# An antibody Fv against TnpW, one round at a time

A phenylalanine near the N terminus was the only aromatic residue in an otherwise highly charged site on the transposon-encoded protein TnpW from Ruminococcus. It lay in a loop rich in basic residues, and an acidic helix supplied most of the remaining site. The binder was an antibody Fv. All structures and effects described here were predicted by computer, and none was tested in the laboratory.

Target sequence: MSLFRKDKPRKPPADCEGLEVRIESSTCTGEKTIGFFDPNTRKLKYTELVRAQDDIDAFCEKYGVTIKK

Starting Fv: VH: EVQLVESGGDLVKPGGSLKLSCAASRFNIGKFATSWVRQTPDKRLEWVATILPRPNSIYYPDSVKGRFTISRDNAKNTLYLQMSSLRSEDTAMYYCARALMDYYKYWGQGTSVTVSS VL: DVVMTQTPLSLPVSLGDQASISCRSSQSLLDDDGDNLLHWYLQKPGQSPKVLMYKASNRASGVSDRFSGSGSGTDFTLKISRVEAEDLGVYFCSQTASDQVTFGAGTKLELK

In silico complex, binder last:
Amino acid sequence: MSLFRKDKPRKPPADCEGLEVRIESSTCTGEKTIGFFDPNTRKLKYTELVRAQDDIDAFCEKYGVTIKK
Amino acid sequence: EVQLVESGGDLVKPGGSLKLSCAASRFNIGKFATSWVRQTPDKRLEWVATILPRPNSIYYPDSVKGRFTISRDNAKNTLYLQMSSLRSEDTAMYYCARALMDYYKYWGQGTSVTVSS
Amino acid sequence: DVVMTQTPLSLPVSLGDQASISCRSSQSLLDDDGDNLLHWYLQKPGQSPKVLMYKASNRASGVSDRFSGSGSGTDFTLKISRVEAEDLGVYFCSQTASDQVTFGAGTKLELK
């Protein structure tokens, strides 16, 4: 088992398995958020504010996900 | 922008001790797995210690287990490597590295440790 | 311990050549989620290693599409479609599929 995956399996929340991770900007404020895209509501779930690359990295580390470009 | 700066490398005699530091900037060192990886004079890379975000999740290879201790001070945003019972085989450039998931996304510039009579 | 074997150890090239570097592991690097936990790093002269590829085939941010990675399980290949001067240095493969991190011995990409 991978050293970096030992403590707890890093997994998306159970209701977000298989969902795409996206970063969205508010059209009003320009604030960026990262979260799991829910195709049914077309909104992000489990959102966190993005101020810098470190916030994106921290979200990815927390949930064991990557953002494809 | 993310930066890791190692310090504390020195010339030491066999059996001696040395403590390395790695100052992190532009990220919270407690949020990511961080490791010490060394490069020996023959240019091979060798992992020597990892601390995961949880405080009690610390791992070493057998080659350094019992002699090296990794630790982290979140208030100072600094990673440490306490080395004892040093041997000539421990001579290397010591890098601090921050992981993202499964790979080392950021590396410091290294600090040189020489163990010689 | 998972042993990583790189070939060749030295790869002399001319600028514009295609280059191919092999990395083989003594155990499968495929994890339960289907990820191949094999990564490539480039160390340019006088510099620290820098991630090039992760999980076999994914390019790190800012890495040219001249680089591609392939393979699964125990056999992995890094290809450079057209070697440029900034590509020269030592390439290391690394595995994180086991409870240890191990590296290949390195492949030095250098001019003829």
């Amino acid at each position: 088992m991978s050293l970096f995956r030992k403590d707890k399996p890093r997994k998306p929340p159970a209701d977000c398995e298989g969902l795409e991770v996206r970063i969205e900007s508010s059209t009003c404020t320009g604030e960026k958020t990262i979260g799991f895209f829910d195709p049914n509501t077309r909104k992000l779930k489990y959102t966190e504010l993005v101020r810098a690359q470190d916030d994106i990295d921290a979200f990815c580390e927390k949930y064991g996900v990557t953002i494809k470009k | 922008e993310v930066q890791l700066v190692e310090s504390g490398g020195d010339l030491v005699k066999p059996g001696g001790s040395l403590k390395l530091s790695c100052a992190a900037s532009r990220f919270n060192i407690g949020k990511f797995a961080t490791s010490w990886v060394r490069q020996t004079p023959d240019k091979r890379l060798e992992w020597v210690a990892t601390i995961l975000p949880r405080p009690n999740s610390i791992y070493y290879p057998d080659s350094v287990k019992g002699r090296f201790t990794i630790s982290r001070d979140n208030a100072k945003n600094t990673l440490y490597l306490q080395m004892s019972s040093l041997r000539s085989e421990d001579t290397a450039m010591y890098y601090c590295a921050r992981a993202l998931m499964d790979y080392y996304k950021y590396w410091g510039q290294g600090t040189s440790v020489t163990v010689s009579s | 311990d998972v042993v990583m074997t790189q070939t060749p150890l030295s790869l002399p090239v001319s600028l514009g050549d295609q280059a191919s570097i092999s990395c083989r592991s003594s155990q499968s690097l495929l994890d339960d989620d289907g990820d191949n936990l094999l990564h490539w790093y480039l160390q340019k002269p006088g510099q620290s290693p820098k991630v090039l590829m992760y999980k076999a085939s994914n390019r790190a941010s800012g890495v040219s599409d001249r680089f591609s990675g392939s393979g699964s399980g125990t056999d992995f290949t890094l290809k450079i479609s057209r070697v440029e001067a900034e590509d020269l240095g030592v390439y290391f493969c690394s595995q994180t599929a086991s409870d240890q991190v191990t590296f290949g011995a390195g492949t030095k990409l250098e001019l003829k």

Numbering runs sequentially along each chain rather than following an antibody scheme. Initially, target Phe4 sat among heavy-chain Ala33, Ala99 and Tyr104 and light-chain Thr96 and Val101. Aspartates from both chains paired with target Arg5, while CDR-H1 and CDR-H3 met the helix.

## Round 1: heavy-chain S35R/S57N/Y106E

Heavy-chain Ser35 grazed target Phe4, Ser57 hydrogen-bonded to target Asp7, and Tyr106 lightly touched target Gln53 and Asp57. Together the replacements reduced predicted binding, so the starting design remained the current lead.

The complex could not be modelled reliably, leaving no contacts to interpret. A long, charged arginine may have fitted poorly beside target Phe4, but any of the three could have been responsible.

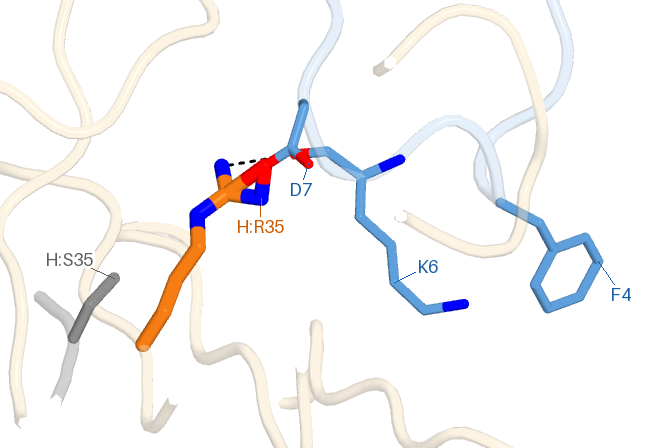
Heavy-chain S35R near target Phe4, Lys6 and Asp7, with the old side chain gray, the new one orange and target residues blue. Each close-up shows one of several predicted models, with close polar atoms joined by dashes; the description keeps to bonds found in a majority of the models.

## Round 2: heavy-chain F27Y

Phe27 in CDR-H1 rested against target Asp54. With tyrosine there, predicted binding was unchanged, and the replacement was not kept. The new ring made the same contact, and its hydroxyl apparently added nothing useful.

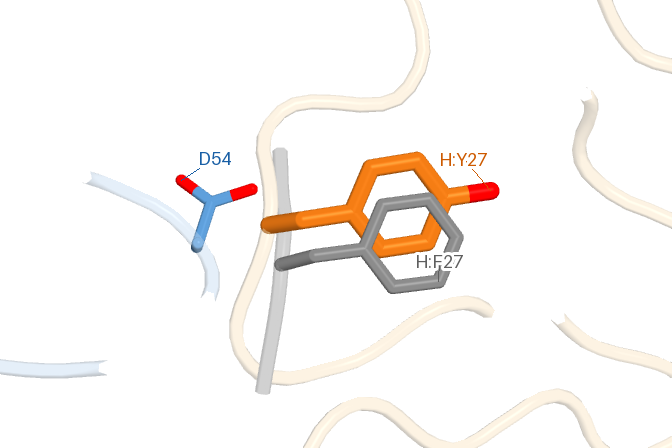
Heavy-chain F27Y beside target Asp54.

## Round 3: heavy-chain L100I

Leu100 in CDR-H3 lay against Asp57 of the target helix. Isoleucine was predicted to impair binding, and leucine stayed.

No dependable structure emerged. The two residues are the same size, but isoleucine branches closer to the backbone, which this loop may have accommodated poorly.

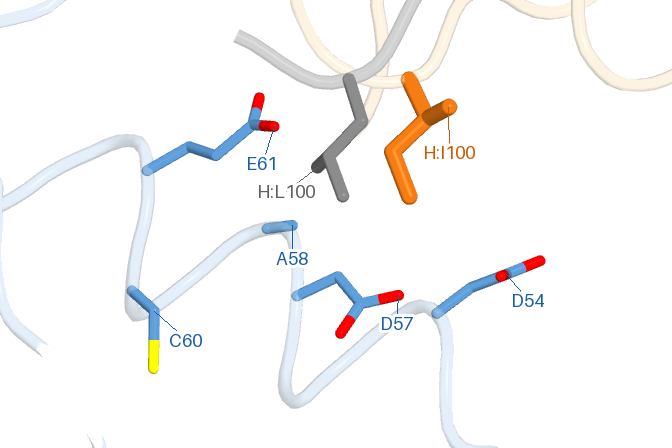
Heavy-chain L100I with target Asp54, Asp57 and Glu61.

## Round 4: heavy-chain N28S and light-chain K55G

Heavy-chain Asn28 brushed target Asp54, while light-chain Lys55 held a positive charge near target Arg5. Predicted binding was essentially unchanged, and neither replacement was carried forward.

Neither new residue touched the target consistently. Heavy-chain Leu52 and Asp102 gained contacts with target Phe4 and Ser2, respectively, while heavy-chain Arg54 left target Asp7. Any relief of charge repulsion may have been small or offset.

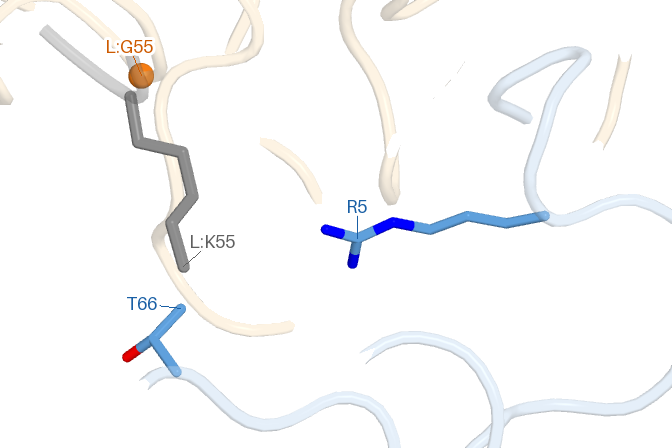
Light-chain K55G with target Arg5 and Thr66.

## Round 5: heavy-chain M101L

Met101 in CDR-H3 made a backbone hydrogen bond to target Glu61 and touched target Gly64. Leucine improved predicted binding, and this design became the current lead.

Leu101 preserved both interactions and also packed against target Glu61, while heavy-chain Leu52 reached target Phe4. A compact, less flexible hydrophobic side chain probably fitted the end of the helix more snugly.

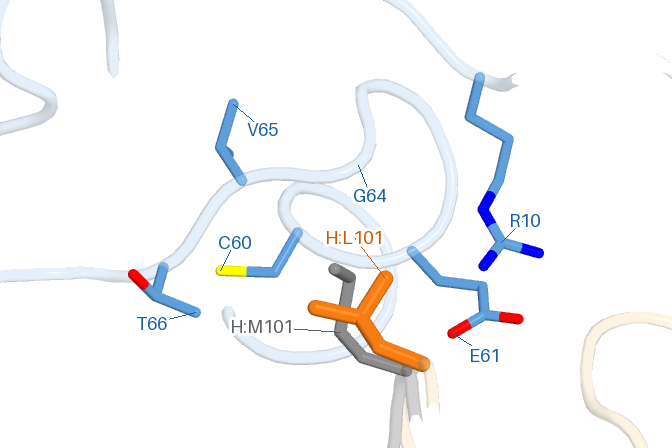
Heavy-chain M101L with target Arg10, Glu61 and Gly64.

## Round 6: light-chain T96N

Thr96 in CDR-L3 touched target Phe4 and formed a backbone hydrogen bond to target Ser2. The replacement left predicted binding about the same, so threonine was retained.

Asparagine kept that bond and added one between its backbone and that of target Leu3, but gave up the Phe4 contact. The gain and loss may have cancelled.

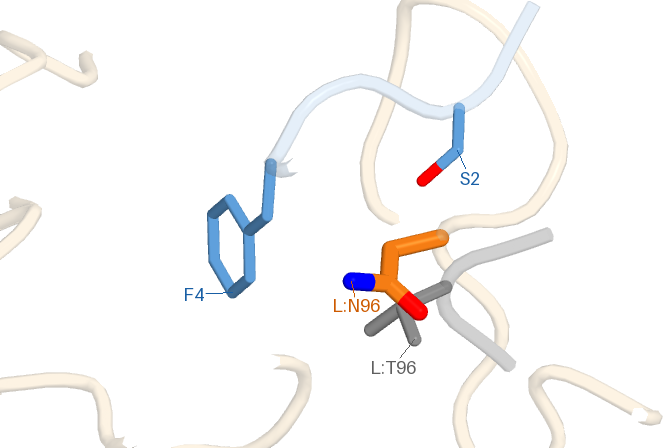
Light-chain T96N beside target Ser2 and Phe4.

## Round 7: heavy-chain Y59I/L101I

Tyr59 in CDR-H2 spanned target Leu3 and Lys6, and heavy-chain Leu101 lay against target Glu61 and Gly64. Predicted binding was reduced, and the pair was dropped.

Ile59 no longer reached target Lys6. Ile101 kept its backbone bond to target Glu61 but stopped packing against it. Poorer surface fit was a plausible cause, though the cost could not be divided between the two positions.

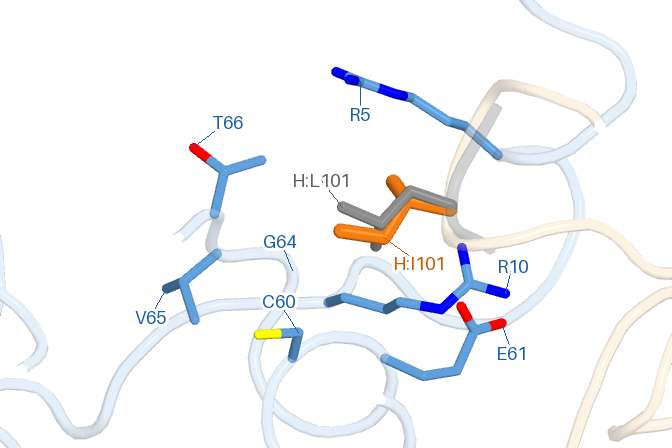
Heavy-chain L101I with target Arg5, Arg10, Glu61 and Gly64.

## Round 8: heavy-chain F27S/K31R/S57D

Heavy-chain Phe27 leaned on target Asp54, whereas heavy-chain Lys31 and Ser57 only skimmed target Glu61 and Asp7, respectively. The trio was predicted to improve binding and joined M101L in the current lead.

Ser27 hydrogen-bonded to target Asp54, as did the backbone of heavy-chain Asn28, and Arg31 formed salt bridges with target Asp54 and Asp55. Heavy-chain Asp102 also paired with target Arg10, although some packing was lost elsewhere. Polar partners for the acidic helix likely outweighed the placement of heavy-chain Asp57 near the similarly charged target Asp7, but no replacement was tested alone.

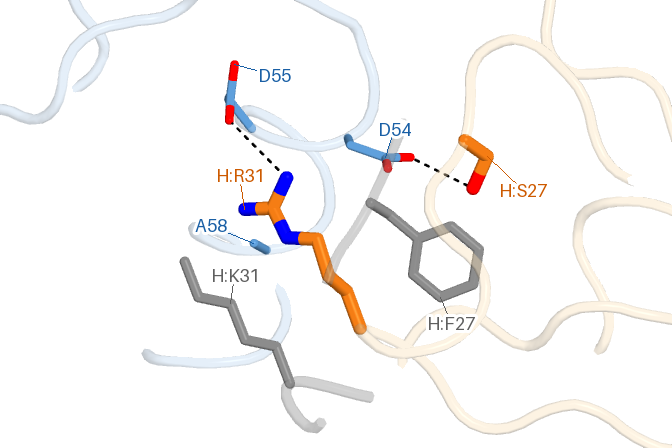
Heavy-chain F27S/K31R with target Asp54, Asp55 and Ala58.

## Round 9: light-chain T96E/S98E

In CDR-L3, Thr96 contacted target Ser2 and Phe4, and Ser98 bonded backbone to backbone with target Leu3. The two glutamates sharply reduced predicted binding and were discarded.

Glu96 engaged target Ser2, Leu3 and Phe4, but Glu98 lost its backbone bond and merely grazed target Met1. Heavy-chain contacts with target Arg10 and Glu61 were also lost. The pair may have shifted how the target sat across both chains, despite offering negative charge to a basic loop.

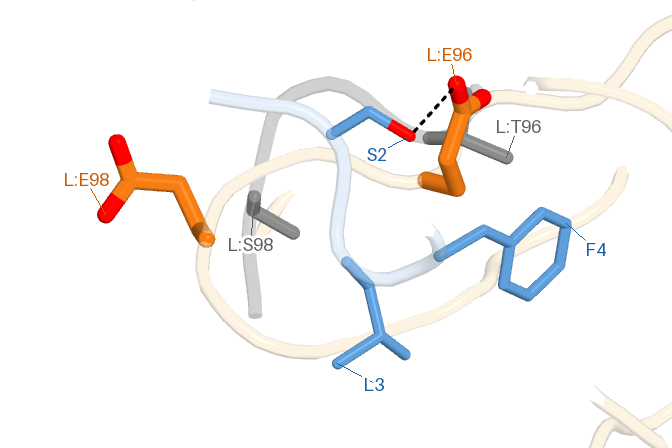
Light-chain T96E/S98E with target Ser2, Leu3 and Phe4, the old binder overlaid on the new pose.

## Round 10: heavy-chain L101I/Y104R

In CDR-H3, Leu101 touched target Arg10, Glu61 and Gly64, while Tyr104 flanked target Phe4. This pair was predicted to impair binding severely, and the current lead stood.

Of those three partners, Ile101 retained only Glu61. Arg104 still touched target Phe4, but light-chain Asp33 lost its salt bridge to target Arg5. Arginine may have suited the aromatic pocket poorly or disturbed the nearby charges. Since L101I had also appeared in round 7, it could have shared the blame.

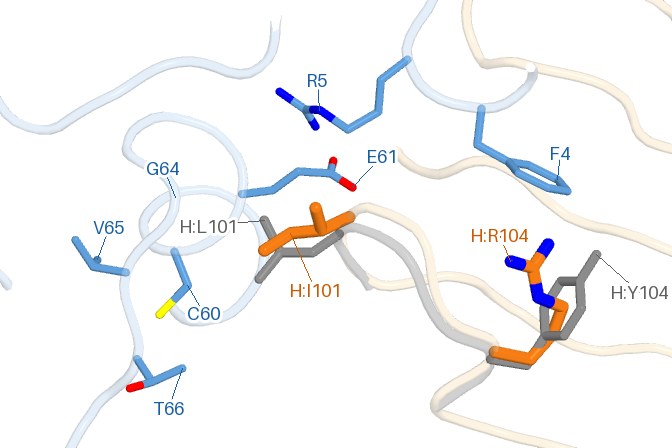
Heavy-chain L101I/Y104R with target Phe4, Arg5, Glu61 and Gly64.

## Round 11: light-chain L37M

Leu37 in CDR-L1 lay alongside target Arg5. Methionine reduced predicted binding and was not adopted.

It made no lasting target contact. Light-chain Asp35 lost its salt bridge to target Arg5, and light-chain Ala97 lost its backbone bond to target Ser2, although CDR-H2 gained some packing. Leucine may have helped position the arginine for its acidic partners.

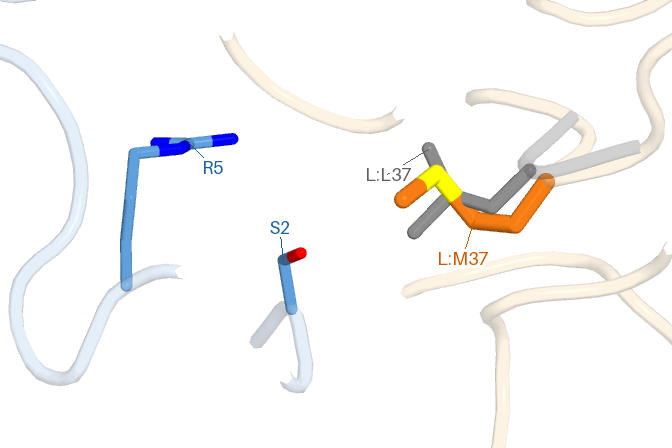
Light-chain L37M near target Ser2 and Arg5.

## Round 12: heavy-chain A33P/P53R

Ala33 in CDR-H1 bordered target Phe4, while Pro53 in CDR-H2 had no consistent target partner. Predicted binding improved, and both replacements entered the current lead.

Pro33 touched target Phe4 and Glu61, linking loop and helix, and Arg53 also met Glu61. Heavy-chain Arg31 and Leu52 gained packing as well. This broader fit apparently outweighed the approach of Arg53 to the positive target Arg10, which lost its contacts with CDR-H3. The credit belonged to the pair.

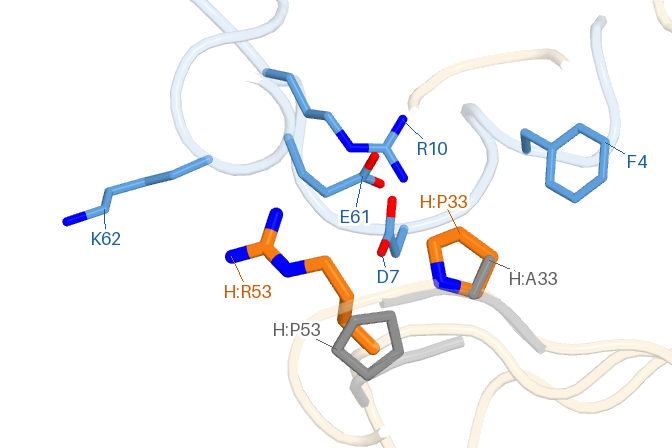
Heavy-chain A33P/P53R with target Phe4, Arg10 and Glu61, the old binder overlaid on the new pose.

## Round 13: light-chain T96E/A97M/S98E

Light-chain Thr96 met target Ser2 and Phe4, Ala97 brushed target Met1 and Ser2, and Ser98 held the backbone of target Leu3. The combination was predicted to impair binding and was set aside.

Glu96 bonded to target Ser2 and Leu3, Met97 hardly engaged, and Glu98 traded its Leu3 bond for bonds to target Met1 and Lys6, including a salt bridge. Meanwhile, heavy-chain Pro33, Arg98 and Leu101 lost packing against the helix, which may have cost more than the new salt bridge supplied.

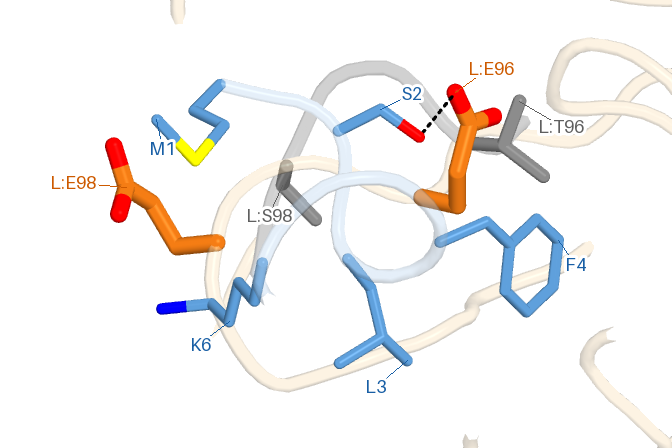
Light-chain T96E/S98E with target Met1, Ser2, Leu3, Phe4 and Lys6.

## Round 14: heavy-chain G30S/Y104L and light-chain T96E

Heavy-chain Gly30 had no regular target contact. Heavy-chain Tyr104 and light-chain Thr96 both lined the pocket for target Phe4. Predicted binding was about unchanged, so the current lead was kept.

Ser30 remained uninvolved, Leu104 and Glu96 both touched target Phe4, and some packing on target Leu3 and Glu61 was lost. Leucine thus seemed an acceptable pocket wall. Tolerance of Glu96 here cast suspicion on S98E, or the two glutamates together, in rounds 9 and 13.

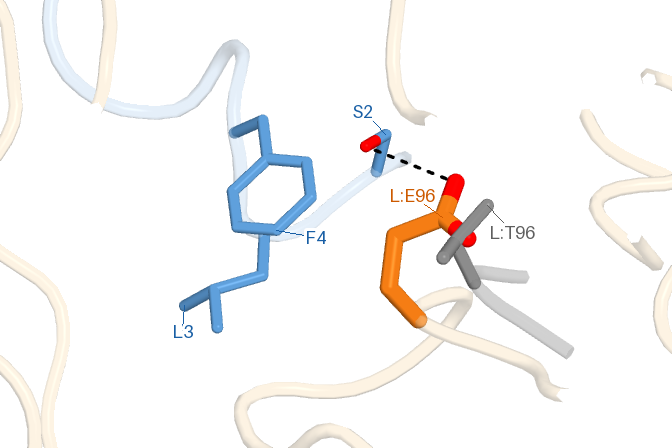
Light-chain T96E with target Ser2, Leu3 and Phe4.

## Round 15: heavy-chain R54N

Arg54 in CDR-H2 hydrogen-bonded to the backbone of target Lys6 and lay across target Asp7 and Lys8. Asparagine made no appreciable difference to predicted binding and was not retained.

The shorter side chain only grazed target Asp7. The contacts did not explain why that loss cost so little.

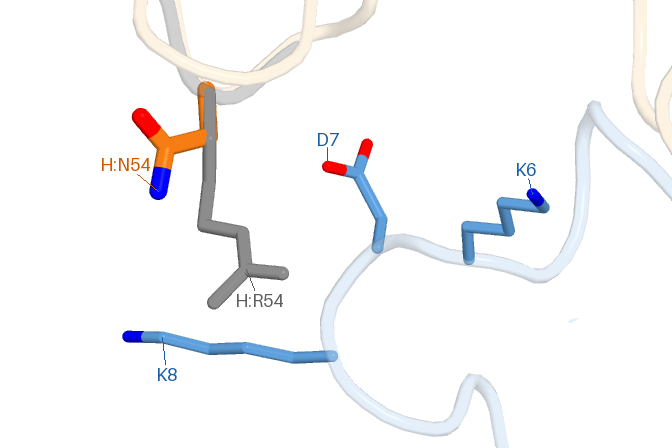
Heavy-chain R54N beside target Lys6, Asp7 and Lys8.

## Round 16: heavy-chain N28T and light-chain A97M

Heavy-chain Asn28 bonded through its backbone to target Asp54, and light-chain Ala97 skimmed target Met1 and Ser2. Predicted binding held level, and neither replacement was kept.

Thr28 preserved its bond, and Met97 formed a backbone bond with target Ser2. Because both worked through the main chain, side-chain identity probably mattered little.

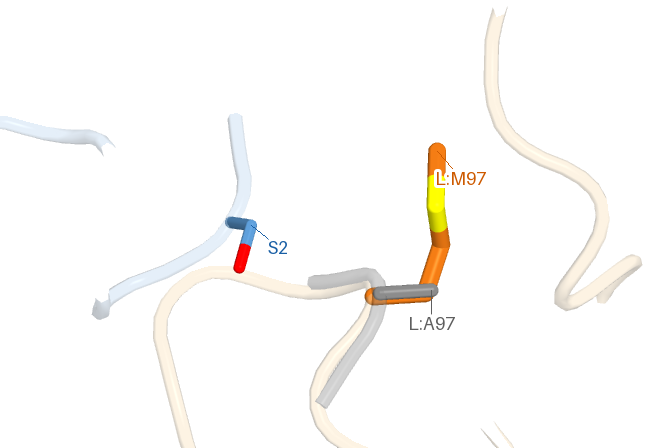
Light-chain A97M beside target Ser2.

## The resulting design

The best design came from round 12, and its predicted binding was greatly improved over the start, with a confidently modelled interface. It carried heavy-chain F27S/K31R/A33P/P53R/S57D/M101L and the original light chain.

Final Fv: VH: EVQLVESGGDLVKPGGSLKLSCAASRSNIGRFPTSWVRQTPDKRLEWVATILRRPNDIYYPDSVKGRFTISRDNAKNTLYLQMSSLRSEDTAMYYCARALLDYYKYWGQGTSVTVSS VL: DVVMTQTPLSLPVSLGDQASISCRSSQSLLDDDGDNLLHWYLQKPGQSPKVLMYKASNRASGVSDRFSGSGSGTDFTLKISRVEAEDLGVYFCSQTASDQVTFGAGTKLELK

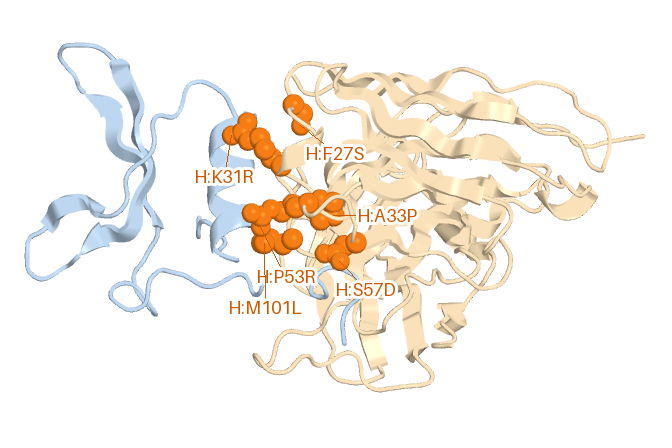
The whole final complex, with the target pale blue, the binder pale orange and side chains that differ from the start as orange spheres.

## What this target wanted from a binder

Around target Leu3 and Phe4, the predictions favored a largely nonpolar surface formed by heavy-chain Pro33, Trp47, Thr50, Leu52, Tyr59, Ala99 and Tyr104 and light-chain Val101, supported by backbone hydrogen bonds from CDR-L3. For target Arg5, they favored keeping acidic partners at light-chain 31 and 33 and heavy-chain 102, with leucine nearby at light-chain 37.

Along the acidic helix, the favored designs offered a hydrogen-bonding serine at heavy-chain 27, positive side chains at heavy-chain 31, 53, 98 and 105, and leucines at heavy-chain 100 and 101. Of the adopted replacements, only M101L was predicted to help on its own; the others were assessed in groups.

The predictions argued against isoleucine at heavy-chain 100 and methionine at light-chain 37. Less directly, they disfavored combinations containing arginine at heavy-chain 35 or 104 beside target Phe4, isoleucine at heavy-chain 59 or 101, or glutamates at both light-chain 96 and 98.